# Nanobody variants against a RidA family protein from Chloroflexota

Target sequence: MFEQTRIPVRSALAETFPYSRAVRIGSIITVSGTGAYSPDGQIVGPHDPYQQAVRIYQIIDDALRHFGVTRDDVAHVGIHLTHIAHWEAVGRAHKEYFFSEPPSVTLTQVSGLLYPEMLVLIDAMAVIA

Starting nanobody, numbered sequentially along the chain: DVQLVESGGGLVQAGGSLGLSCAASGTISSDLSSGWYRQAPGKQREMVATSTASGFPFYADSAKGRFTISRDNAKNTVYLQMNSLKPEDTAVYYCNYFENTGEGSELQYWGQGTQVTVSS

Here is the predicted structure of the unmutated complex.
């Protein structure tokens, strides 16, 4: 029987579309697709994909810490962009965060994200060794 | 009640250094991130540096290579070492502690600010 823990979400979106911010099942931790939400609920850097990626990684880092793991335990990230040209700016933030133990990566352009100002969405999976 | 008190601001010549500190006067969760922001007259408040609860720093491009954020959780204090200061760094500097839940109604604590003035 695998240990299961969840980081809940209390937003209005979670009332309509239930999800956890992150889930641990046994040795596997998944972090939901994360947008660059400020503490006040706005999108950080609405024209700045680098700033959005930095904010996203701050939120992901917090979720990983709750399970006692770090960025070095991340096996995979999915990066979803509204414009593929943003790949270099997001790549700078990604390189800064994963400076020693880079994860596997999927990077894609999507036709849209939840809000017009949301340029970047990132999900992650970590494994407890 | 939590109060954040910044100190270490002042007047310094270009090329000089200042160390800012921000002490919390109440119980503050070790799960919070912390950071330094600044606001020059007529400009929006901007991030200078942040440190996640795990201690990972992020820097604005204007601060990279010159400024260093650090924190001492035992003292509930966050620091900003500023080197190679430029007149463009003149601003009121604010510290904060904040949640990183991504939920948009996140707990935040802010200091009242400390003035940094860099003369040419």
């Amino acid at each position: 029987m695998f240990e299961q823990t969840r980081i809940p979400v209390r937003s209005a979106l979670a009332e309509t579309f239930p999800y956890s911010r992150a889930v641990r099942i046994g040795s596997i931790i998944t972090v939901s697709g994360t947008g660059a939400y400020s503490p006040d609920g706005q999108i950080v850097g609405p024209h700045d994909p680098y700033q959005q990626a930095v904010r996203i990684y701050q939120i992901i880092d917090d979720a990983l810490r709750h399970f006692g793991v770090t960025r070095d335990d991340v096996a995979h990230v999915g990066i979803h962009l509204t414009h593929i040209a943003h790949w270099e700016a997001v790549g700078r933030a990604h390189k800064e965060y994963f400076f020693s133990e880079p994860p596997s990566v999927t990077l894609t352009q999507v036709s849209g994200l939840l809000y017009p100002e949301m340029l970047v969405l990132i999900d992650a999976m970590a494994v407890i060794a | 009640d939590v109060q954040l008190v910044e100190s270490g601001g002042g007047l310094v010549q270009a090329g000089g250094s200042l160390g800012l500190s921000c002490a919390a006067s109440g119980t503050i969760s070790s799960d919070l991130s912390s950071g330094w922001y600044r606001q020059a007259p007529g400009k929006q408040r901007e991030m200078v540096a942040t440190s996640t609860a795990s201690g990972f720093p992020f820097y604005a491009d204007s601060a990279k290579g010159r400024f260093t954020i650090s924190r001492d959780n035992a003292k509930n204090t966050v620091y900003l070492q500023m080197n190679s200061l430029k007149p463009e760094d003149t601003a009121v500097y604010y510290c904060n502690y904040f949640e990183n839940t991504g939920e948009g109604s996140e707990l935040q604590y802010w200091g009242q600010g400390t003035q940094v003035t860099v003369s040419s």

All structures and binding outcomes here came from computed predictions, and none was measured.

## Gly104→Tyr

The nanobody's Gly104, in CDR3, made a backbone hydrogen bond with target Gly41. Replacing it with tyrosine left predicted binding about the same. The ring packed against target Asp40, perhaps offsetting the lost bond, and the starting sequence remained the working design.

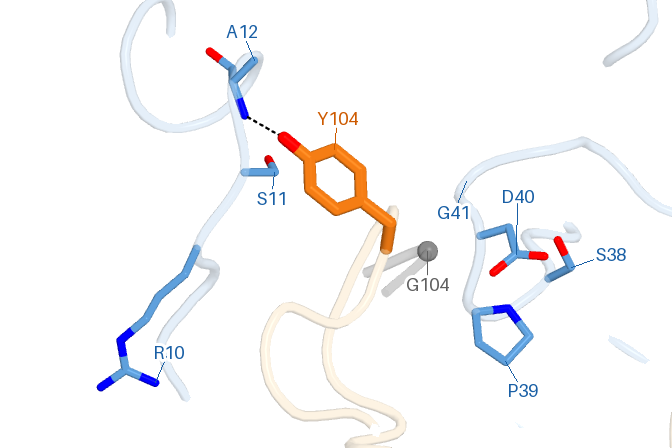
Gly104→Tyr near target Asp40 and Gly41, with the old residue gray, the new one orange and target residues blue. Each close-up shows one of several predicted models, with close polar atoms joined by dashes; the text goes by what most predictions agree on, which may be fewer bonds.

## Gly104→Pro

The same glycine, with its bond to target Gly41, became proline. Predicted binding again hardly moved, and the change was not kept. Proline, which has no backbone NH to donate, rested against target Ser11 instead, suggesting that the bond was dispensable.

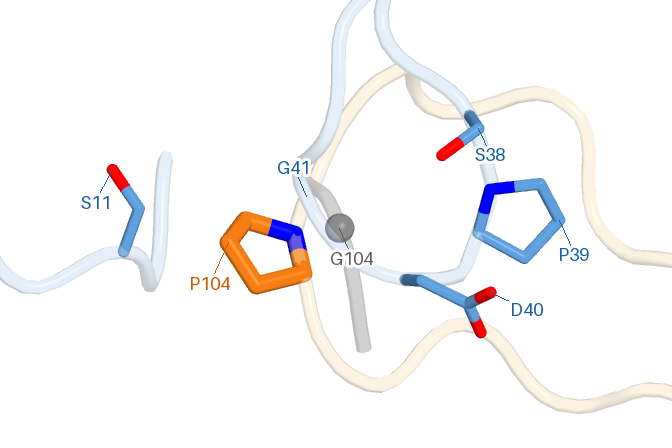
Gly104→Pro beside target Ser11 and Gly41.

## Phe56→Ser

In CDR2, Phe56 packed against target Arg71, Tyr97 and Phe99. Serine here was predicted to weaken binding greatly and was discarded. No reliable pose emerged, probably because a small polar group could not replace the ring's broad nonpolar surface.

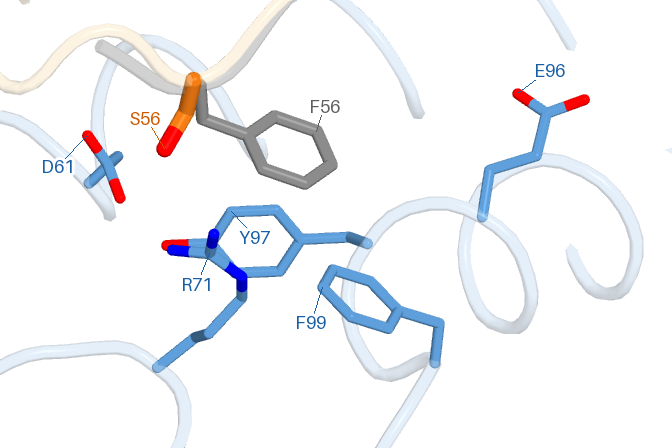
Phe56→Ser, overlaid on the earlier design's pose, with target Arg71, Tyr97 and Phe99.

## Ala53→Tyr

Ala53, also in CDR2, touched Arg65 on a target helix. The tyrosine mutant was predicted to strengthen binding and became the working design. Tyr53 packed on the same arginine, as now did the nanobody's Asp31. An aromatic ring can cover more of an arginine than a methyl group can, which may explain the gain.

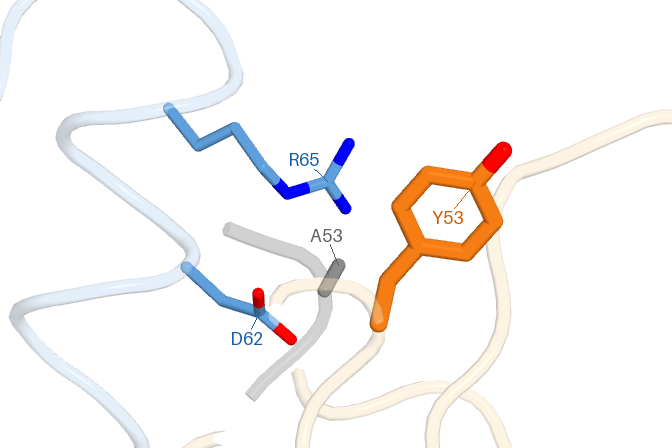
Ala53→Tyr next to target Asp62 and Arg65.

## Phe58→Tyr/Gly102→Met/Glu103→Tyr

CDR2's Phe58 now lay against target Val44, Gln51, Val54 and Arg55. In CDR3, Gly102 only grazed the target, while Glu103 touched target Val9, hydrogen-bonded to Tyr19 and formed a salt bridge with Arg21. Together the changes were predicted to weaken binding, so none was kept.

Tyr58 retained the same partners, Met102 reached target Tyr37, and Tyr103 traded the glutamate's contacts for packing on target Ser11. No single change could be blamed.

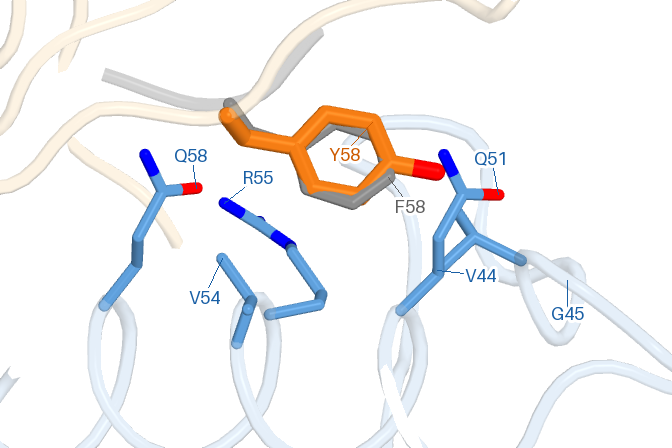
Phe58→Tyr among target Val44, Gln51, Val54 and Arg55.

## Phe98→Pro/Glu103→Asn/Gly104→Arg

Within CDR3, Phe98 packed on target Pro39, Glu103 contacted target Val9, Tyr19 and Arg21, and Gly104 skimmed the target loop from Tyr37 to Gly41. This mutant was predicted to weaken binding sharply and was dropped. It had no dependable pose. Proline may have distorted the base of CDR3 while removing a ring, though its effect was not isolated.

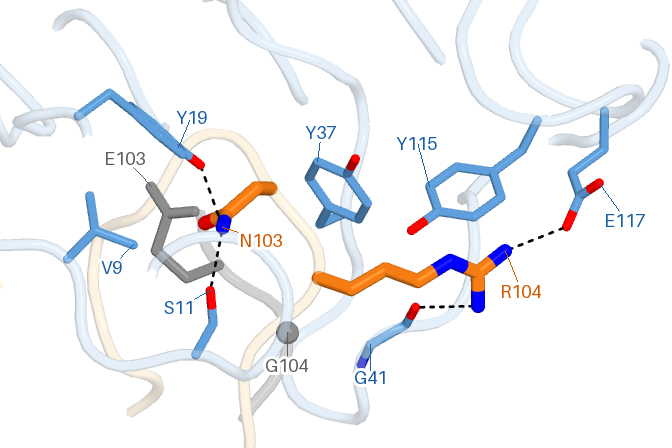
Glu103→Asn/Gly104→Arg with target Val9, Tyr19, Tyr37 and Gly41.

## Asn100→Gly

CDR3's Asn100 hydrogen-bonded to target Arg55, Asp62 and the Gln58 backbone, and touched Ile59. Glycine made little difference to predicted binding and was not adopted. It had no lasting target contact, but the nanobody's Thr50 and Thr52 gained hydrogen bonds that may have compensated. Polar contacts can also be worth little overall, since they replace bonds to water.

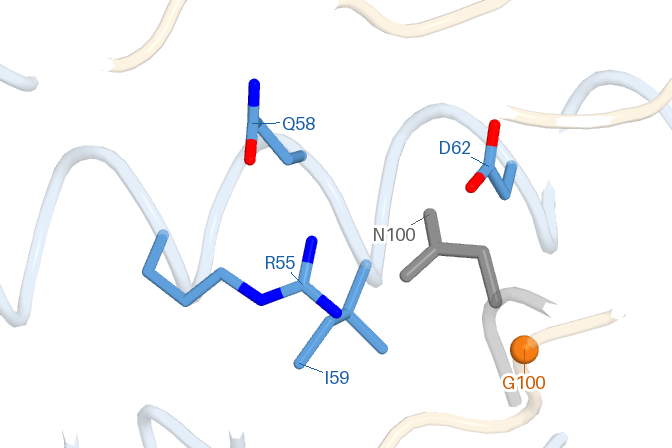
Asn100→Gly facing target Arg55, Gln58, Ile59 and Asp62.

## Thr52→Ser/Phe98→Tyr/Asn100→Asp

Thr52 in CDR2 packed on target Gln58 and Asp62, Phe98 on target Pro39, and Asn100 bonded to target Arg55, Gln58 and Asp62. The combination was predicted to strengthen binding, and all three changes entered the working design.

Ser52 made only faint contact, and Tyr98 stayed on Pro39. Asp100 formed a salt bridge with target Arg55 and a backbone hydrogen bond to target Arg21. A negative charge plausibly suited these arginines, but the credit belonged to the set.

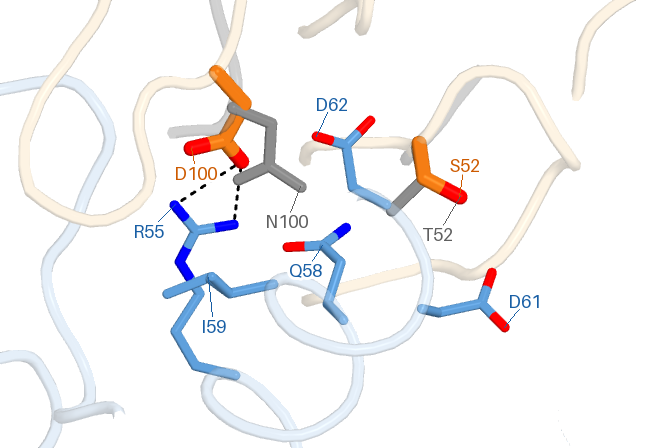
Asn100→Asp/Thr52→Ser along target Arg55, Gln58, Asp61 and Asp62.

## Pro57→Ile

Pro57 in CDR2 only brushed target Val54 and Gln58. Isoleucine was predicted to weaken binding severely and was rejected. It also made little contact, while contacts elsewhere shifted around target Pro39. Proline's rigid backbone may have held the neighboring Phe56 and Phe58 in position.

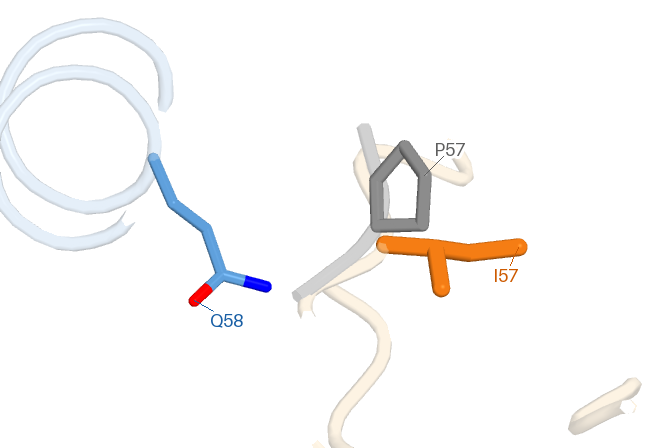
Pro57→Ile near target Gln58.

## Gly102→Arg

Gly102 sat lightly against target Arg21, Gly35, Tyr37 and Ile59. With arginine there, binding was predicted to weaken, so glycine stayed. Arg102 packed on target Tyr19 and Tyr37 and hydrogen-bonded to Tyr19 and the Gly33 backbone, while the nanobody's Ser105 lost its packing on target Pro39. Fitting a large side chain here may have cost more than the new contacts repaid.

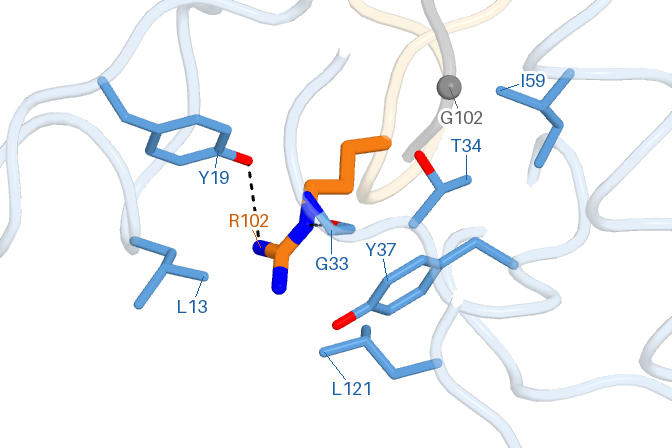
Gly102→Arg among target Tyr19, Gly33 and Tyr37.

## Ser33→Tyr/Ser52→Arg/Gly102→Asp

All three original residues made only marginal contact: CDR1's Ser33 with target Asp62, Ser52 with target Gln58 and Asp61, and Gly102 around target Arg21 and Tyr37. The mutant was predicted to weaken binding drastically and was set aside. No trustworthy pose was found. Three larger side chains may have crowded the interface, but their effects could not be separated.

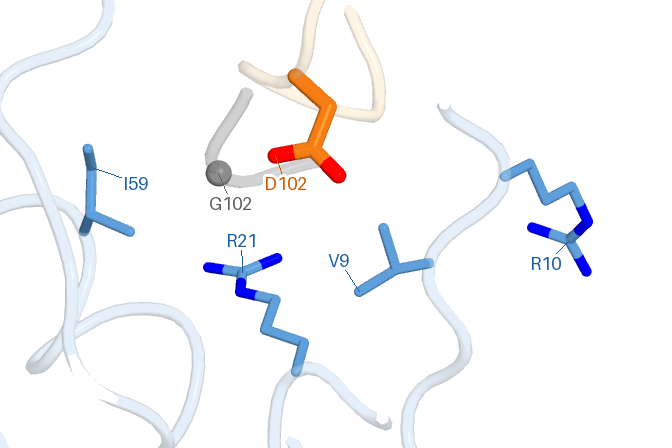
Gly102→Asp, overlaid on the earlier design's pose, near target Arg21 and Ile59.

## Glu106→Thr

Glu106 in CDR3 formed a salt bridge with target Arg10. Threonine was predicted to strengthen binding and joined the working design. Thr106 had no persistent target contact, so the contacts did not explain the gain. The salt bridge apparently was not needed.

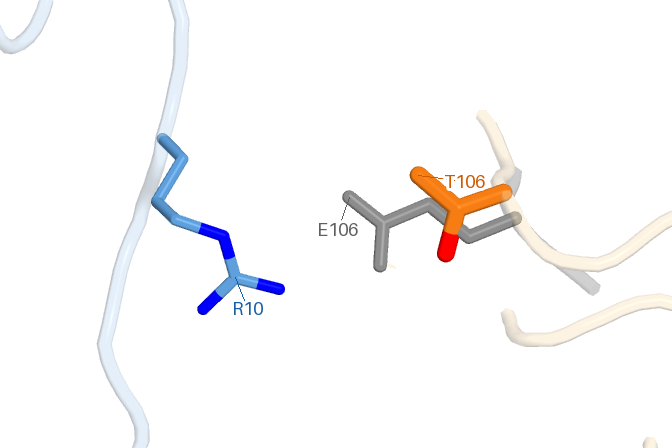
Glu106→Thr near target Arg10.

## Tyr59→Glu

Tyr59 in CDR2 hydrogen-bonded to target Gln51 through its backbone. The glutamate mutant, predicted to weaken binding, was not retained. That bond survived, but the nanobody's Phe56 lost contact with target Asp61. The tyrosine ring may have supported the shape of CDR2.

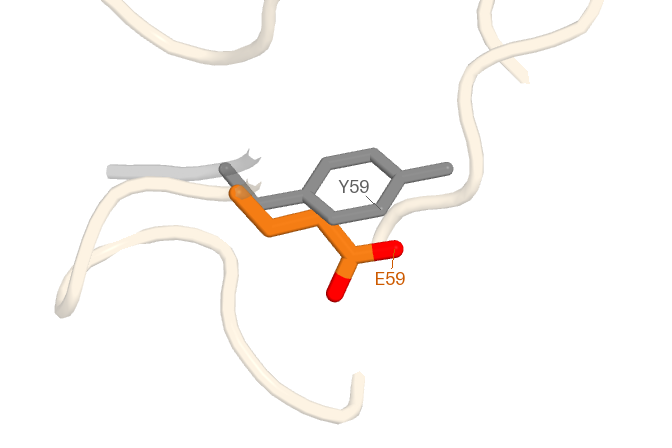
Tyr59→Glu, with no target residue close enough to be drawn.

## Ser105→Phe

CDR3's Ser105 packed on target Pro39 and hydrogen-bonded to its backbone through both main chain and side chain. Phenylalanine was predicted to weaken binding substantially, so serine remained. Phe105 scarcely reached target Pro39 and Asp40. Lacking a hydroxyl, and probably too bulky, it lost serine's close fit.

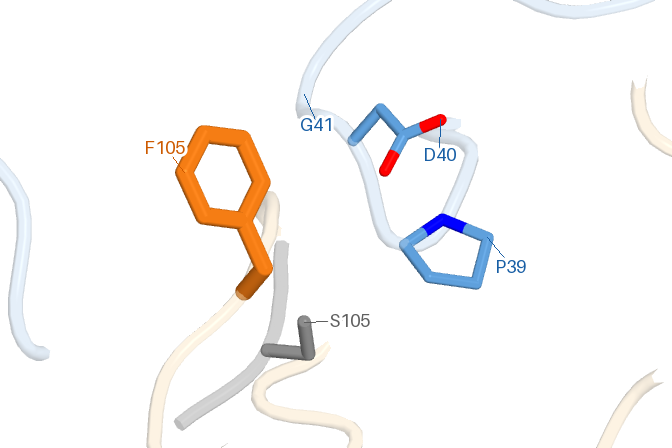
Ser105→Phe beside target Pro39, Asp40 and Gly41.

## Tyr98→Asn

Tyr98 rested on target Pro39. Asparagine was predicted to weaken binding by a wide margin and was discarded. It still touched Pro39, but the nanobody's Asp100 lost its backbone bond to target Arg21. Aromatic rings stack well on proline, and a small amide probably offered less surface and less support for CDR3.

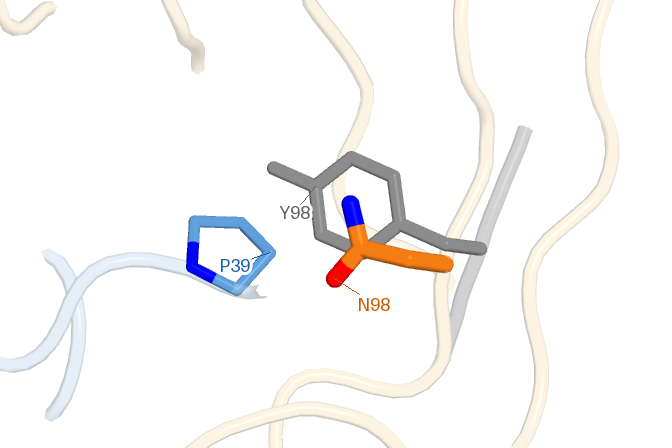
Tyr98→Asn against target Pro39.

## Phe58→Met

Phe58 packed among target Val44, Gln51, Val54 and Arg55. Methionine was predicted to weaken binding and was not carried forward. It touched the same residues, suggesting that a flexible chain filled this site less well than a flat, rigid ring.

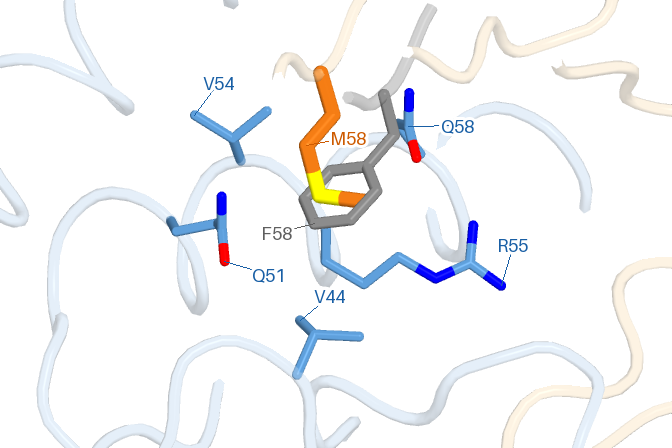
Phe58→Met among target Val44, Gln51, Val54 and Arg55.

## Glu103→Val

Glu103 now hydrogen-bonded to target Ser11 and Tyr19 and packed on target Tyr37. With valine, predicted binding was essentially unchanged, and the working design stood. Val103 kept only the Tyr37 contact, so the hydrogen bonds seemed to add little.

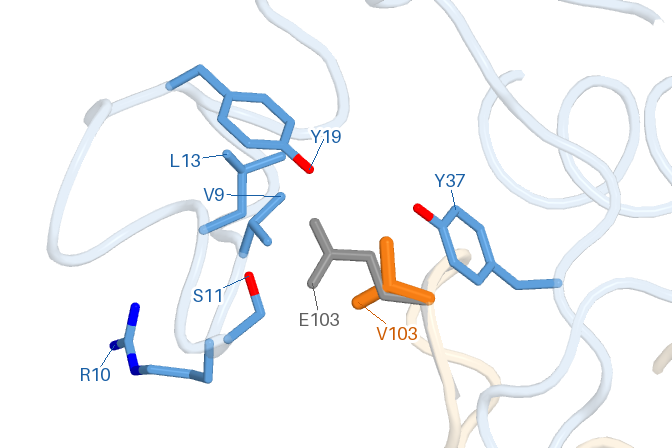
Glu103→Val near target Ser11, Tyr19 and Tyr37.

## The resulting design

The best design carried Thr52→Ser/Ala53→Tyr/Phe98→Tyr/Asn100→Asp/Glu106→Thr. It was predicted to bind far more strongly than the starting nanobody, with a confidently modelled interface.

Its sequence: DVQLVESGGGLVQAGGSLGLSCAASGTISSDLSSGWYRQAPGKQREMVATSSYSGFPFYADSAKGRFTISRDNAKNTVYLQMNSLKPEDTAVYYCNYYEDTGEGSTLQYWGQGTQVTVSS

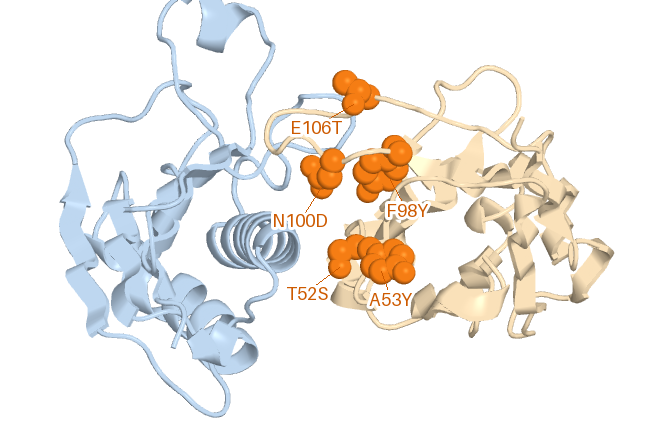
The whole complex, with the target pale blue, the nanobody pale orange and side chains that differ from the start as orange spheres.

## What this target wants from a binder

The predictions favored aromatic rings in CDR2: Tyr53 on target Arg65, Phe56 against target Tyr57, Gln58, Asp61 and Tyr97, and Phe58 against target Val44, Gln51, Val54 and Arg55. Pro57 and Tyr59 were worth keeping, probably for loop shape.

In CDR3, they favored an aromatic residue at 98 and a small hydrogen-bonding serine at 105, both on target Pro39. Glycine suited position 102, and threonine was preferred to glutamate at 106. Asp100, paired with target Arg55, helped as part of a set. Positions 103 and 104 tolerated the single changes tried.

The predictions argued against replacing the rings at 56, 58, 59 and 98 with polar or flexible side chains, removing Pro57, or adding bulk at 102 and 105.